The target is a response regulator receiver domain-containing protein from Chryseobacterium.

Target sequence: MNKEYLNVILVDSNEGNRFFFKKIFKDLKIGIKILTFENGEELMNYLNCQQVLIPEILFMEKDIPKKSSLDCLEEIKSVIRFDQMVITIYSKYLSADEEENIFVKGANIIMEKPDNYVDLKKVLSEIITINWQYHTSGLNKNNFIMKV

Starting minibinder sequence: SRERLLSQLEAGIVVRRWHQLKRQGDVPGQIKHLEDSIAKVKARPQDENNKLRVRVLERALEKAKAAQ

A model of the two together, with the target as the first chain:
């Protein structure tokens, strides 16, 4: 299968963060089509549309307005058509208890967001590369991690 | 690190099955799945990634049992 790009959604209320994510994704070797939202309400309105293009990857800041990231996560995980979406929750700081709860709610990846562009680019590149391999694997996706 | 991210994705696949059983309302199935999954992870060497996986699955098991 020749997949040329990943569809990515980013939810972050900070305009600067949205700008830097977009800039980083533009610079990666893997093609990325990105759609951004400022809050959880906009995200869920989009995902609940009848003919939505379901992204391979969702990035969501932990503290977003109008509908919490955990409420969004719970709604997403209640719908079978979103099961293959890889969901990354990120924040500048997360306690161990918060991390455990976020994973229990069904997030796939937790990212502690670096304070600088260079480190952010490194961690996002790693996440995108692993997701590319996961979504384009010639093997059953459920077995992907066990073979790496 | 790459190893941490891969461990997180593996854990996510296990949690995805639990959420599928939740949608079906199958509480006994949830409990069995989570107990079996915990046993499998505990059979591996207990590095920090596997310790996290155990804690996540045990918290999920507590929630599933509370729904009985």
């Amino acid at each position: 299968m020749n997949k040329e790009y990943l569809n990515v959604i980013l939810v972050d209320s900070n305009e600067g963060n949205r700008f830097f994510f977009k800039k980083i994704f533009k610079d990666l070797k893997i093609g990325i089509k990105i759609l951004t939202f400022e809050n959880g309400e906009e995200l869920m309105n989009y995902l609940n549309c009848q003919q939505v293009l379901i992204p391979e990857i969702l990035f969501m800041e932990k503290d977003i307005p109008k509908k919490s990231s955990l409420d969004c996560l719970e709604e997403i995980k209640s719908v079978i058509r979103f099961d293959q979406m890889v969901i990354t929750i990120y924040s500048k700081y997360l306690s161990a208890d918060e991390e455990e709860n976020i994973f229990v709610k069904g997030a796939n990846i937790i990212m502690e967001k670096p304070d600088n562009y260079v480190d952010l680019k490194k961690v996002l590149s790693e996440i995108i590369t692993i997701n590319w391999q996961y979504h384009t694997s010639g093997l059953n996706k459920n077995n992907f991690i066990m073979k790496v | 690190s790459r190893e941490r991210l891969l461990s997180q994705l593996e854990a996510g696949i296990v949690v995805r099955r639990w959420h599928q059983l939740k949608r079906q309302g199958d509480v006994p199935g949830q409990i069995k799945h989570l107990e079996d999954s915990i046993a499998k992870v505990k059979a591996r060497p207990q590095d920090e990634n596997n310790k996290l996986r155990v804690r996540v699955l045990e918290r999920a098991l507590e929630k599933a049992k509370a729904a009985q």

All structures and effects on binding described here come from computational prediction, not from measurement.

The first variant, L6R with R16Y and R59N, sharply reduces predicted binding. In the starting binder, Arg16 hydrogen-bonds to target Gln84 and Asn142, and Arg59 forms salt bridges with target Asp97 and Glu100. Neutral Asn59 cannot supply that charge pairing, but without a reliable model of the complex the cause remains uncertain.

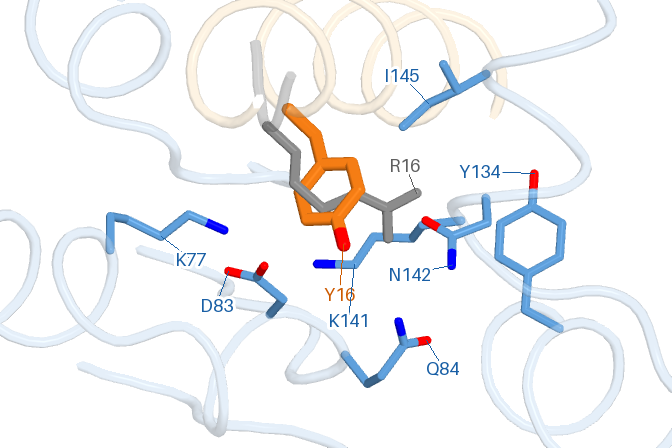
R16Y near target Asp83, Gln84 and Asn142, with the old side chain gray, the new one orange and target residues blue. These views use one predicted model apiece and draw its polar contacts as dashes; the description keeps to bonds found in a majority of the models.

With L6R and R16Q, computed binding goes up. Both lie in the binder's first helix. Leu6 only grazed the target, whereas Arg6 lies against Ile130 and Val148 and hydrogen-bonds to Gln133. Gln16 trades hydrogen bonds with target Gln84 and Asn142 for ones with Lys77 and Asp83, a plausible fit for an amide that both accepts and donates. This variant becomes the parent.

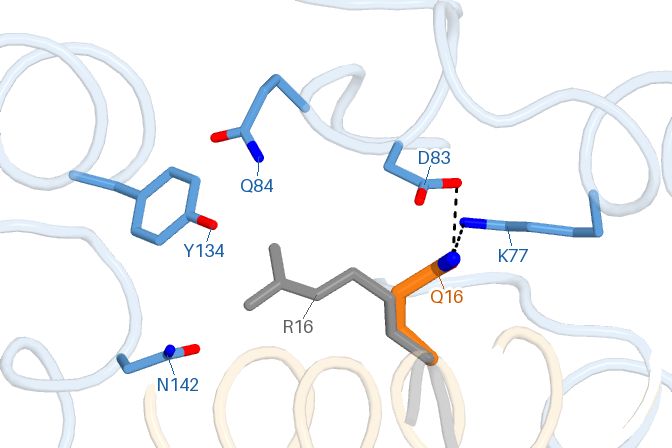
R16Q with target Lys77, Asp83, Gln84 and Asn142.

V15A with L52F is strongly disfavored by the calculation. Ala15 loses valine's light contact around target Val104. In the third helix, Phe52 keeps leucine's contact with target Phe103 and adds Glu99 and Glu100. The ring may be too bulky here, although the contacts do not clearly explain the drop.

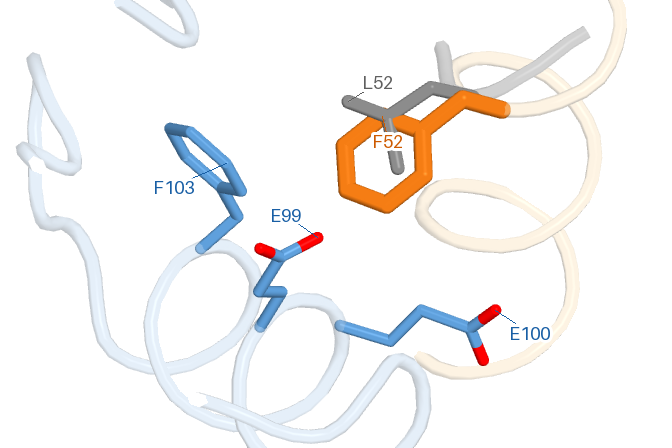
L52F with target Glu99, Glu100 and Phe103.

L5V and R6K leave predicted binding essentially unchanged, and the parent is retained. Val5 gives up target Glu126 but sits against Ile109, Ile127 and Ile130, suggesting that a smaller hydrophobic residue also suits this patch. Lys6 loses the hydrogen bond to target Gln133 and rests on Phe144.

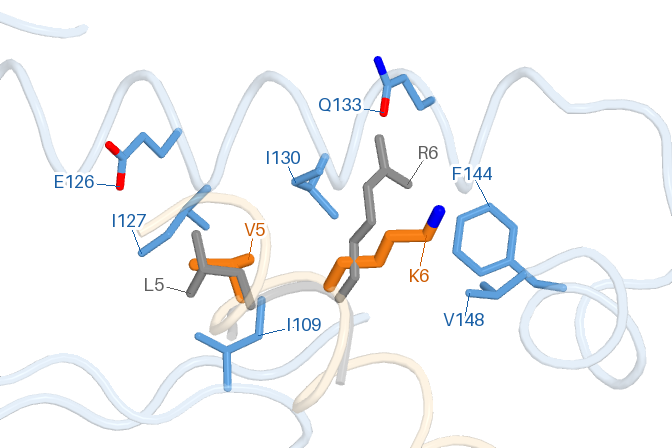
L5V and R6K with target Ile109, Ile127, Ile130, Gln133 and Phe144.

Combining E10Y, I13D and R55K is predicted to weaken binding. Tyr10 preserves the contact with target Ile145, but Asp13 loses the one isoleucine made there. Lys55 still touches target Glu100, without arginine's salt bridge. Either loss could contribute.

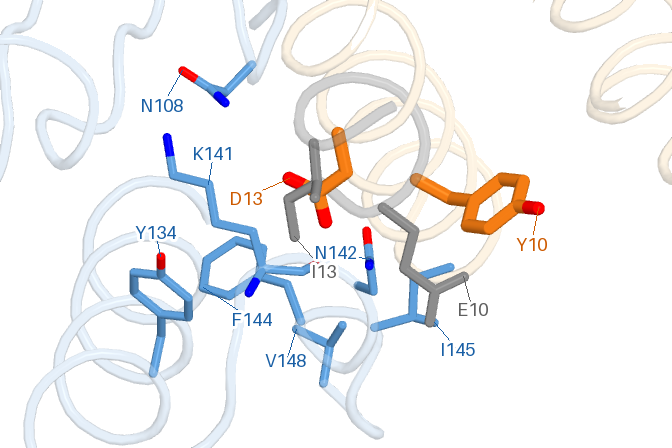
E10Y and I13D near target Asn108 and Ile145.

Computed binding falls steeply with Q20V and K63R. Val20 cannot form glutamine's hydrogen bond to target Asp83. Arg63 stays on target Val104 and gains a hydrogen bond to Asn101, but its positive charge lies close to Lys105, which may offset that gain.

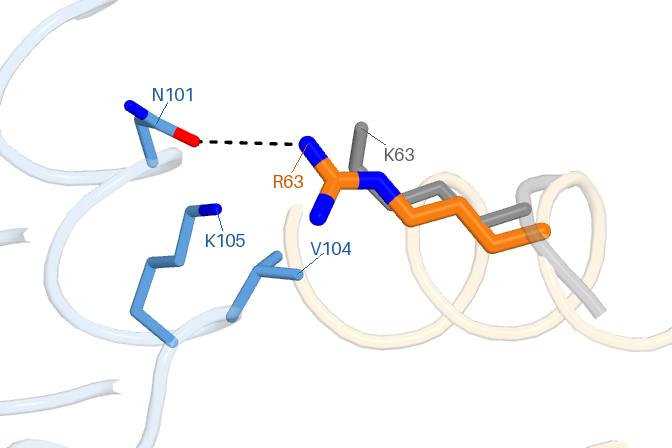
K63R with target Asn101, Val104 and Lys105.

A variant carrying R2G, R6P and G12K is expected to reduce affinity greatly. Gly2 and Pro6 make no lasting contact, removing the arginines' interactions around target Ile130, while Lys12 only brushes Asn143 and Ile145. The binder shifts, and its Leu5 leaves target Glu126 and Ile127. Glycine and proline probably destabilize the start of the helix.

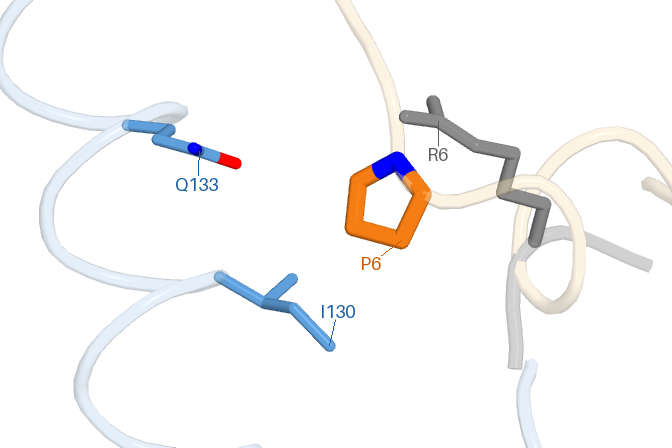
R6P near target Ile130 and Gln133, with the parent superimposed on the variant's pose.

For R4Q, L5N and L52M together, predicted binding is much reduced. Gln4 loses a marginal contact with target Glu99, and Met52 stays on Phe103 as leucine did. Asn5 touches target Ile130 instead of Glu126 and Ile127, and the binder's Arg6 loses Ile130 and Gln133. A polar amide on this hydrophobic patch is the likeliest cause.

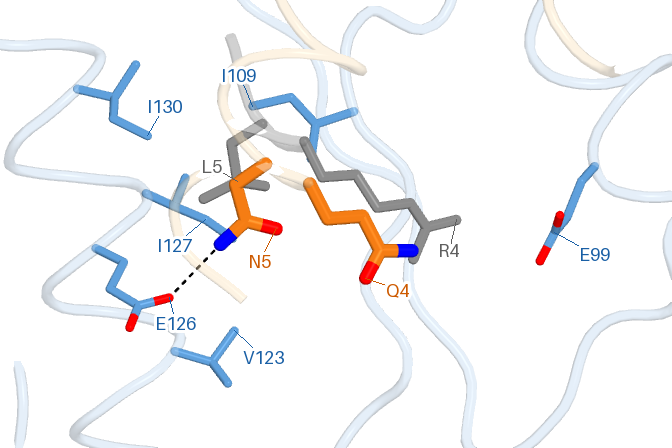
L5N and R4Q with target Glu99, Glu126, Ile127 and Ile130.

The calculation heavily disfavors L5D with G12Q. Gln12 gains a hydrogen bond to the backbone of target Asn108, which glycine scarcely reached. Asp5, however, loses leucine's packing, and the binder's Arg6 and Gln8 lose contacts too. A carboxylate probably fits poorly beside target Ile127 and the like-charged Glu126.

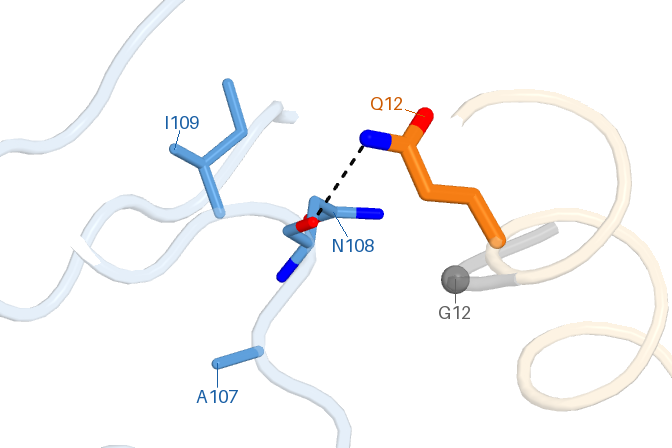
G12Q with target Ala107, Asn108 and Ile109.

R23Q and R55V are predicted to weaken binding severely, and no dependable pose emerges. In the parent, Arg23 pairs with target Asp83 and hydrogen-bonds to the Lys77 backbone, while Arg55 pairs with Glu100. The neutral replacements may remove anchors from both binding helices at once.

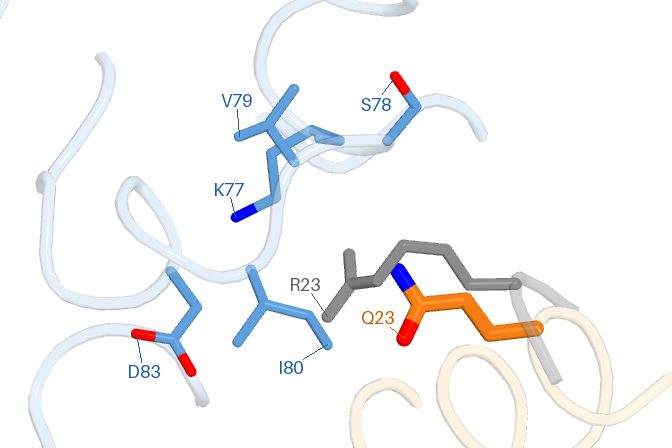
R23Q with target Lys77, Ser78, Ile80 and Asp83.

With S1N, R2K and A60R, computed binding drops a long way, and the binder cannot be placed reliably. The original residues make only glancing contacts, Ser1 and Arg2 around target Glu126 and Ala60 at Val104, so lost interactions offer little explanation.

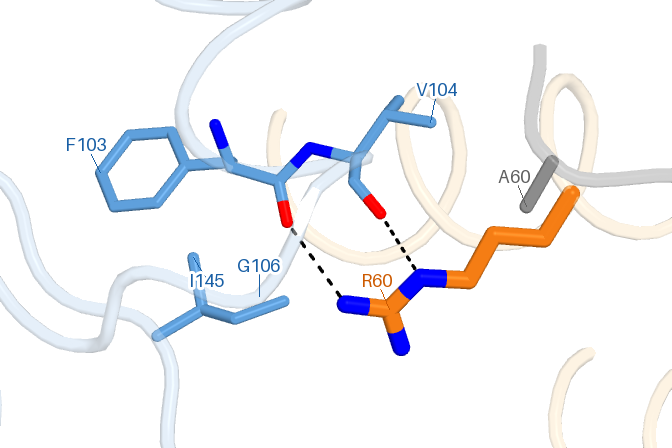
A60R near target Phe103, Val104 and Gly106.

R6L, G12A and Q16R together reduce predicted binding substantially. Ala12 gains packing against target Asn108, but the other replacements restore starting residues. Leu6 loses the hydrogen bond to target Gln133, and Arg16 touches Asp83 without glutamine's hydrogen bonds to it and Lys77. Those lost polar contacts may account for the decline.

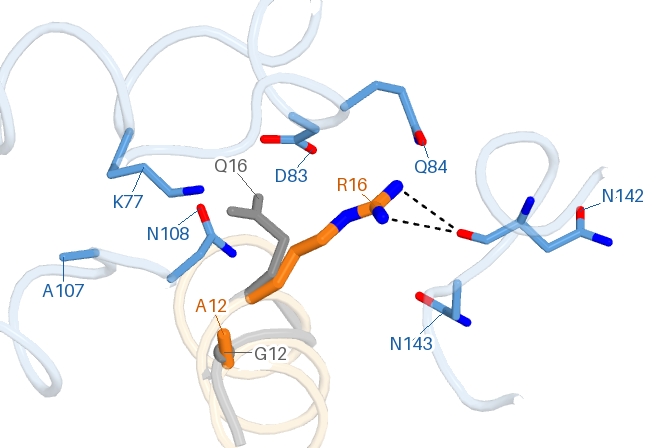
Q16R and G12A with target Lys77, Asp83, Ala107 and Asn108.

Pairing L5D with E10D is expected to lower affinity markedly. Asp5 again disengages from target Glu126 and Ile127, the shorter Asp10 no longer reaches Ile145, and the binder moves. The repeated result supports a need for hydrophobic packing at position 5, though neither variant isolates L5D.

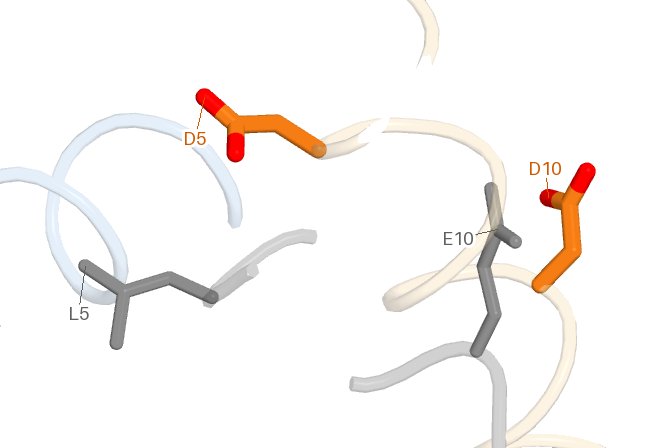
L5D and E10D, with the parent superimposed on the variant's pose and no target residue near enough to draw.

Predicted binding is far lower with E10M, Q16Y and R59M. Met10 loses target Ile145. Tyr16 lies against target Asp83 and Asn142 but lacks glutamine's hydrogen bonds. Met59 keeps contact with target Val104 yet cannot form salt bridges with Asp97 and Glu100. Packing alone seems a poor substitute at these polar sites.

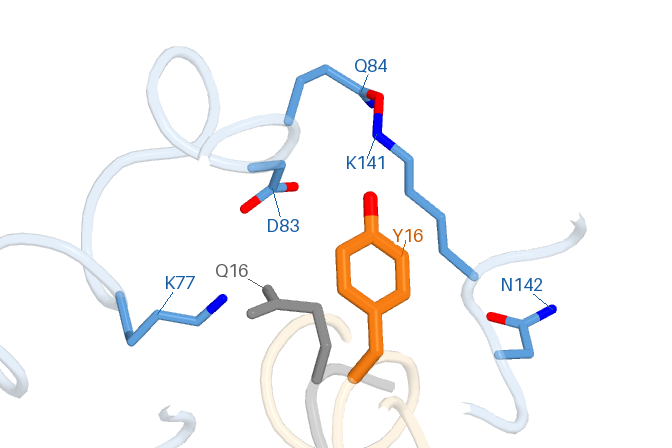
Q16Y with target Lys77, Asp83 and Asn142.

G12S, W18Y and A60L improve predicted binding. Where glycine made little contact, the small Ser12 fits against target Asn108 and hydrogen-bonds to it. Tyr18 loses tryptophan's contact with target Val104, and Leu60, like alanine, only skims that residue. The binder's Arg59 gives up its salt bridge to target Asp97 and gains a hydrogen bond to Asn101. Ser12 is a plausible source of the gain, but it is not tested alone. This variant becomes the parent.

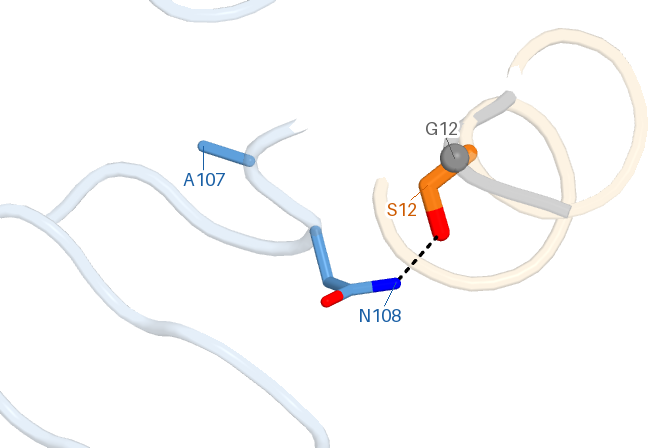
G12S with target Ala107 and Asn108.

Q8V with V56F is predicted to weaken binding greatly and yields no trustworthy pose. Valine cannot reproduce the hydrogen bond from Gln8 to the backbone of target Ile110. Val56 nestles against target Glu100, Phe103 and Val104, where phenylalanine may be too large.

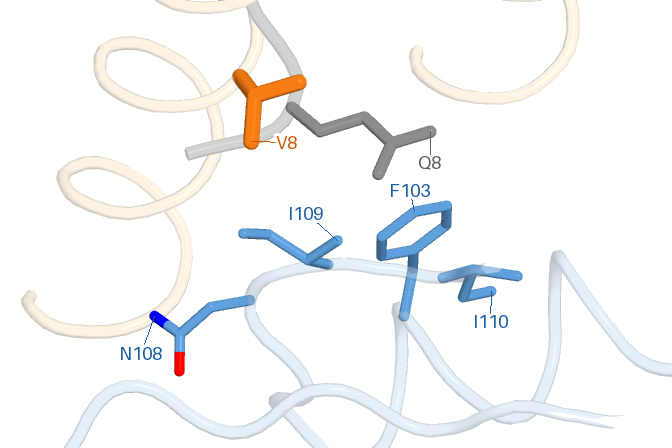
Q8V near target Phe103, Ile109 and Ile110, with the variant superimposed on the parent's pose.

Computed binding goes down sharply with R6S and R59Y. Ser6 appears too short to hydrogen-bond to target Gln133. Tyr59 retains contact with target Val104 but loses the Glu100 salt bridge and the Asn101 hydrogen bond, again suggesting that this site prefers arginine.

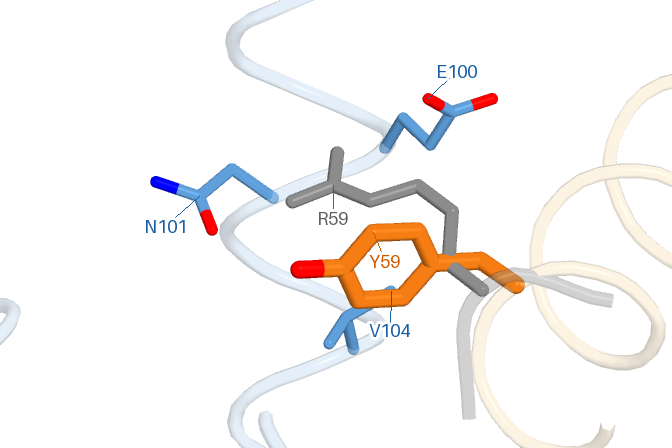
R59Y with target Glu100, Asn101 and Val104.

After R6L, I13A and P28E, predicted binding is about the same, and the parent is retained. Leu6 exchanges the hydrogen bond to target Gln133 for packing on Ile130. Ala13 loses a faint contact with target Tyr134, and position 28, in the second helix, stays clear of the target. Arg6 thus appears dispensable here, hinting that position 16 mattered more in the earlier variants that changed both.

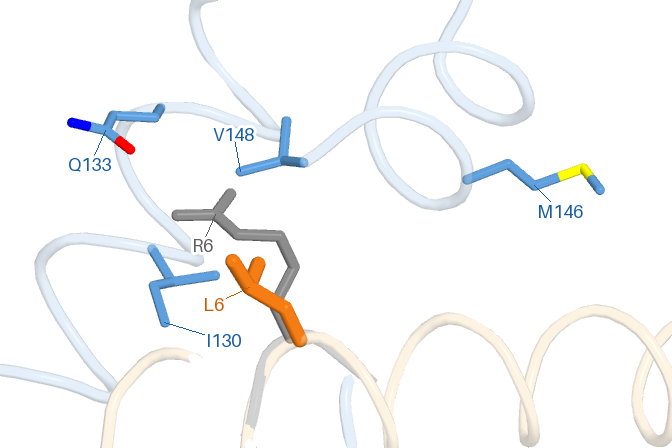
R6L with target Ile130, Gln133, Met146 and Val148.

The best design carries L6R, G12S, R16Q, W18Y and A60L. Its interface is modelled with confidence, and its predicted binding is much improved over the start.

Final sequence: SRERLRSQLEASIVVQRYHQLKRQGDVPGQIKHLEDSIAKVKARPQDENNKLRVRVLERLLEKAKAAQ

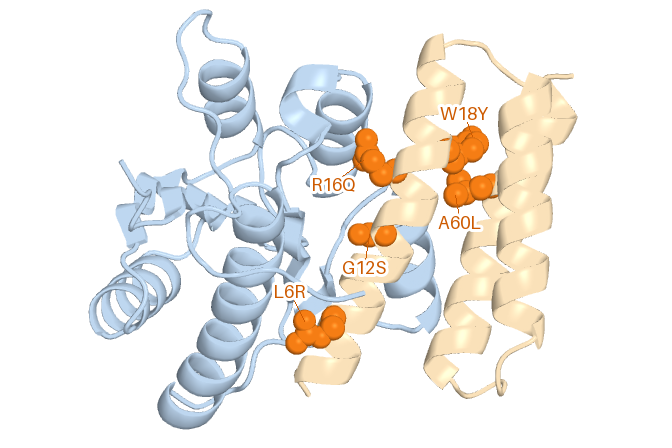
The final complex, with the target pale blue, the binder pale orange and side chains that differ from the start as orange spheres.

The predictions favor a binder that combines hydrophobic packing with well-placed polar groups, although every variant changes several residues and individual preferences are inferred. On the first helix, position 5 favors leucine or valine against target Ile127 and Ile130, while Leu9, never replaced, covers target Val86, Asn108 and Tyr134. Binder Gln8, Ser12 and Gln16 supply hydrogen bonds to the target's Ile110 backbone, Asn108, and Lys77 and Asp83, respectively. Arg23 adds a salt bridge to target Asp83. Position 6 accommodates arginine, lysine or leucine.

On the third helix, the calculation favors Leu52 and Val56 against target Phe103, with Arg55 and Arg59 pairing with target Glu100. The binder replacements it suggests avoiding are polar or acidic residues at position 5, proline in the first helix, aromatic rings at 16, 52 and 56, and neutral residues in place of Arg23, Arg55 or Arg59.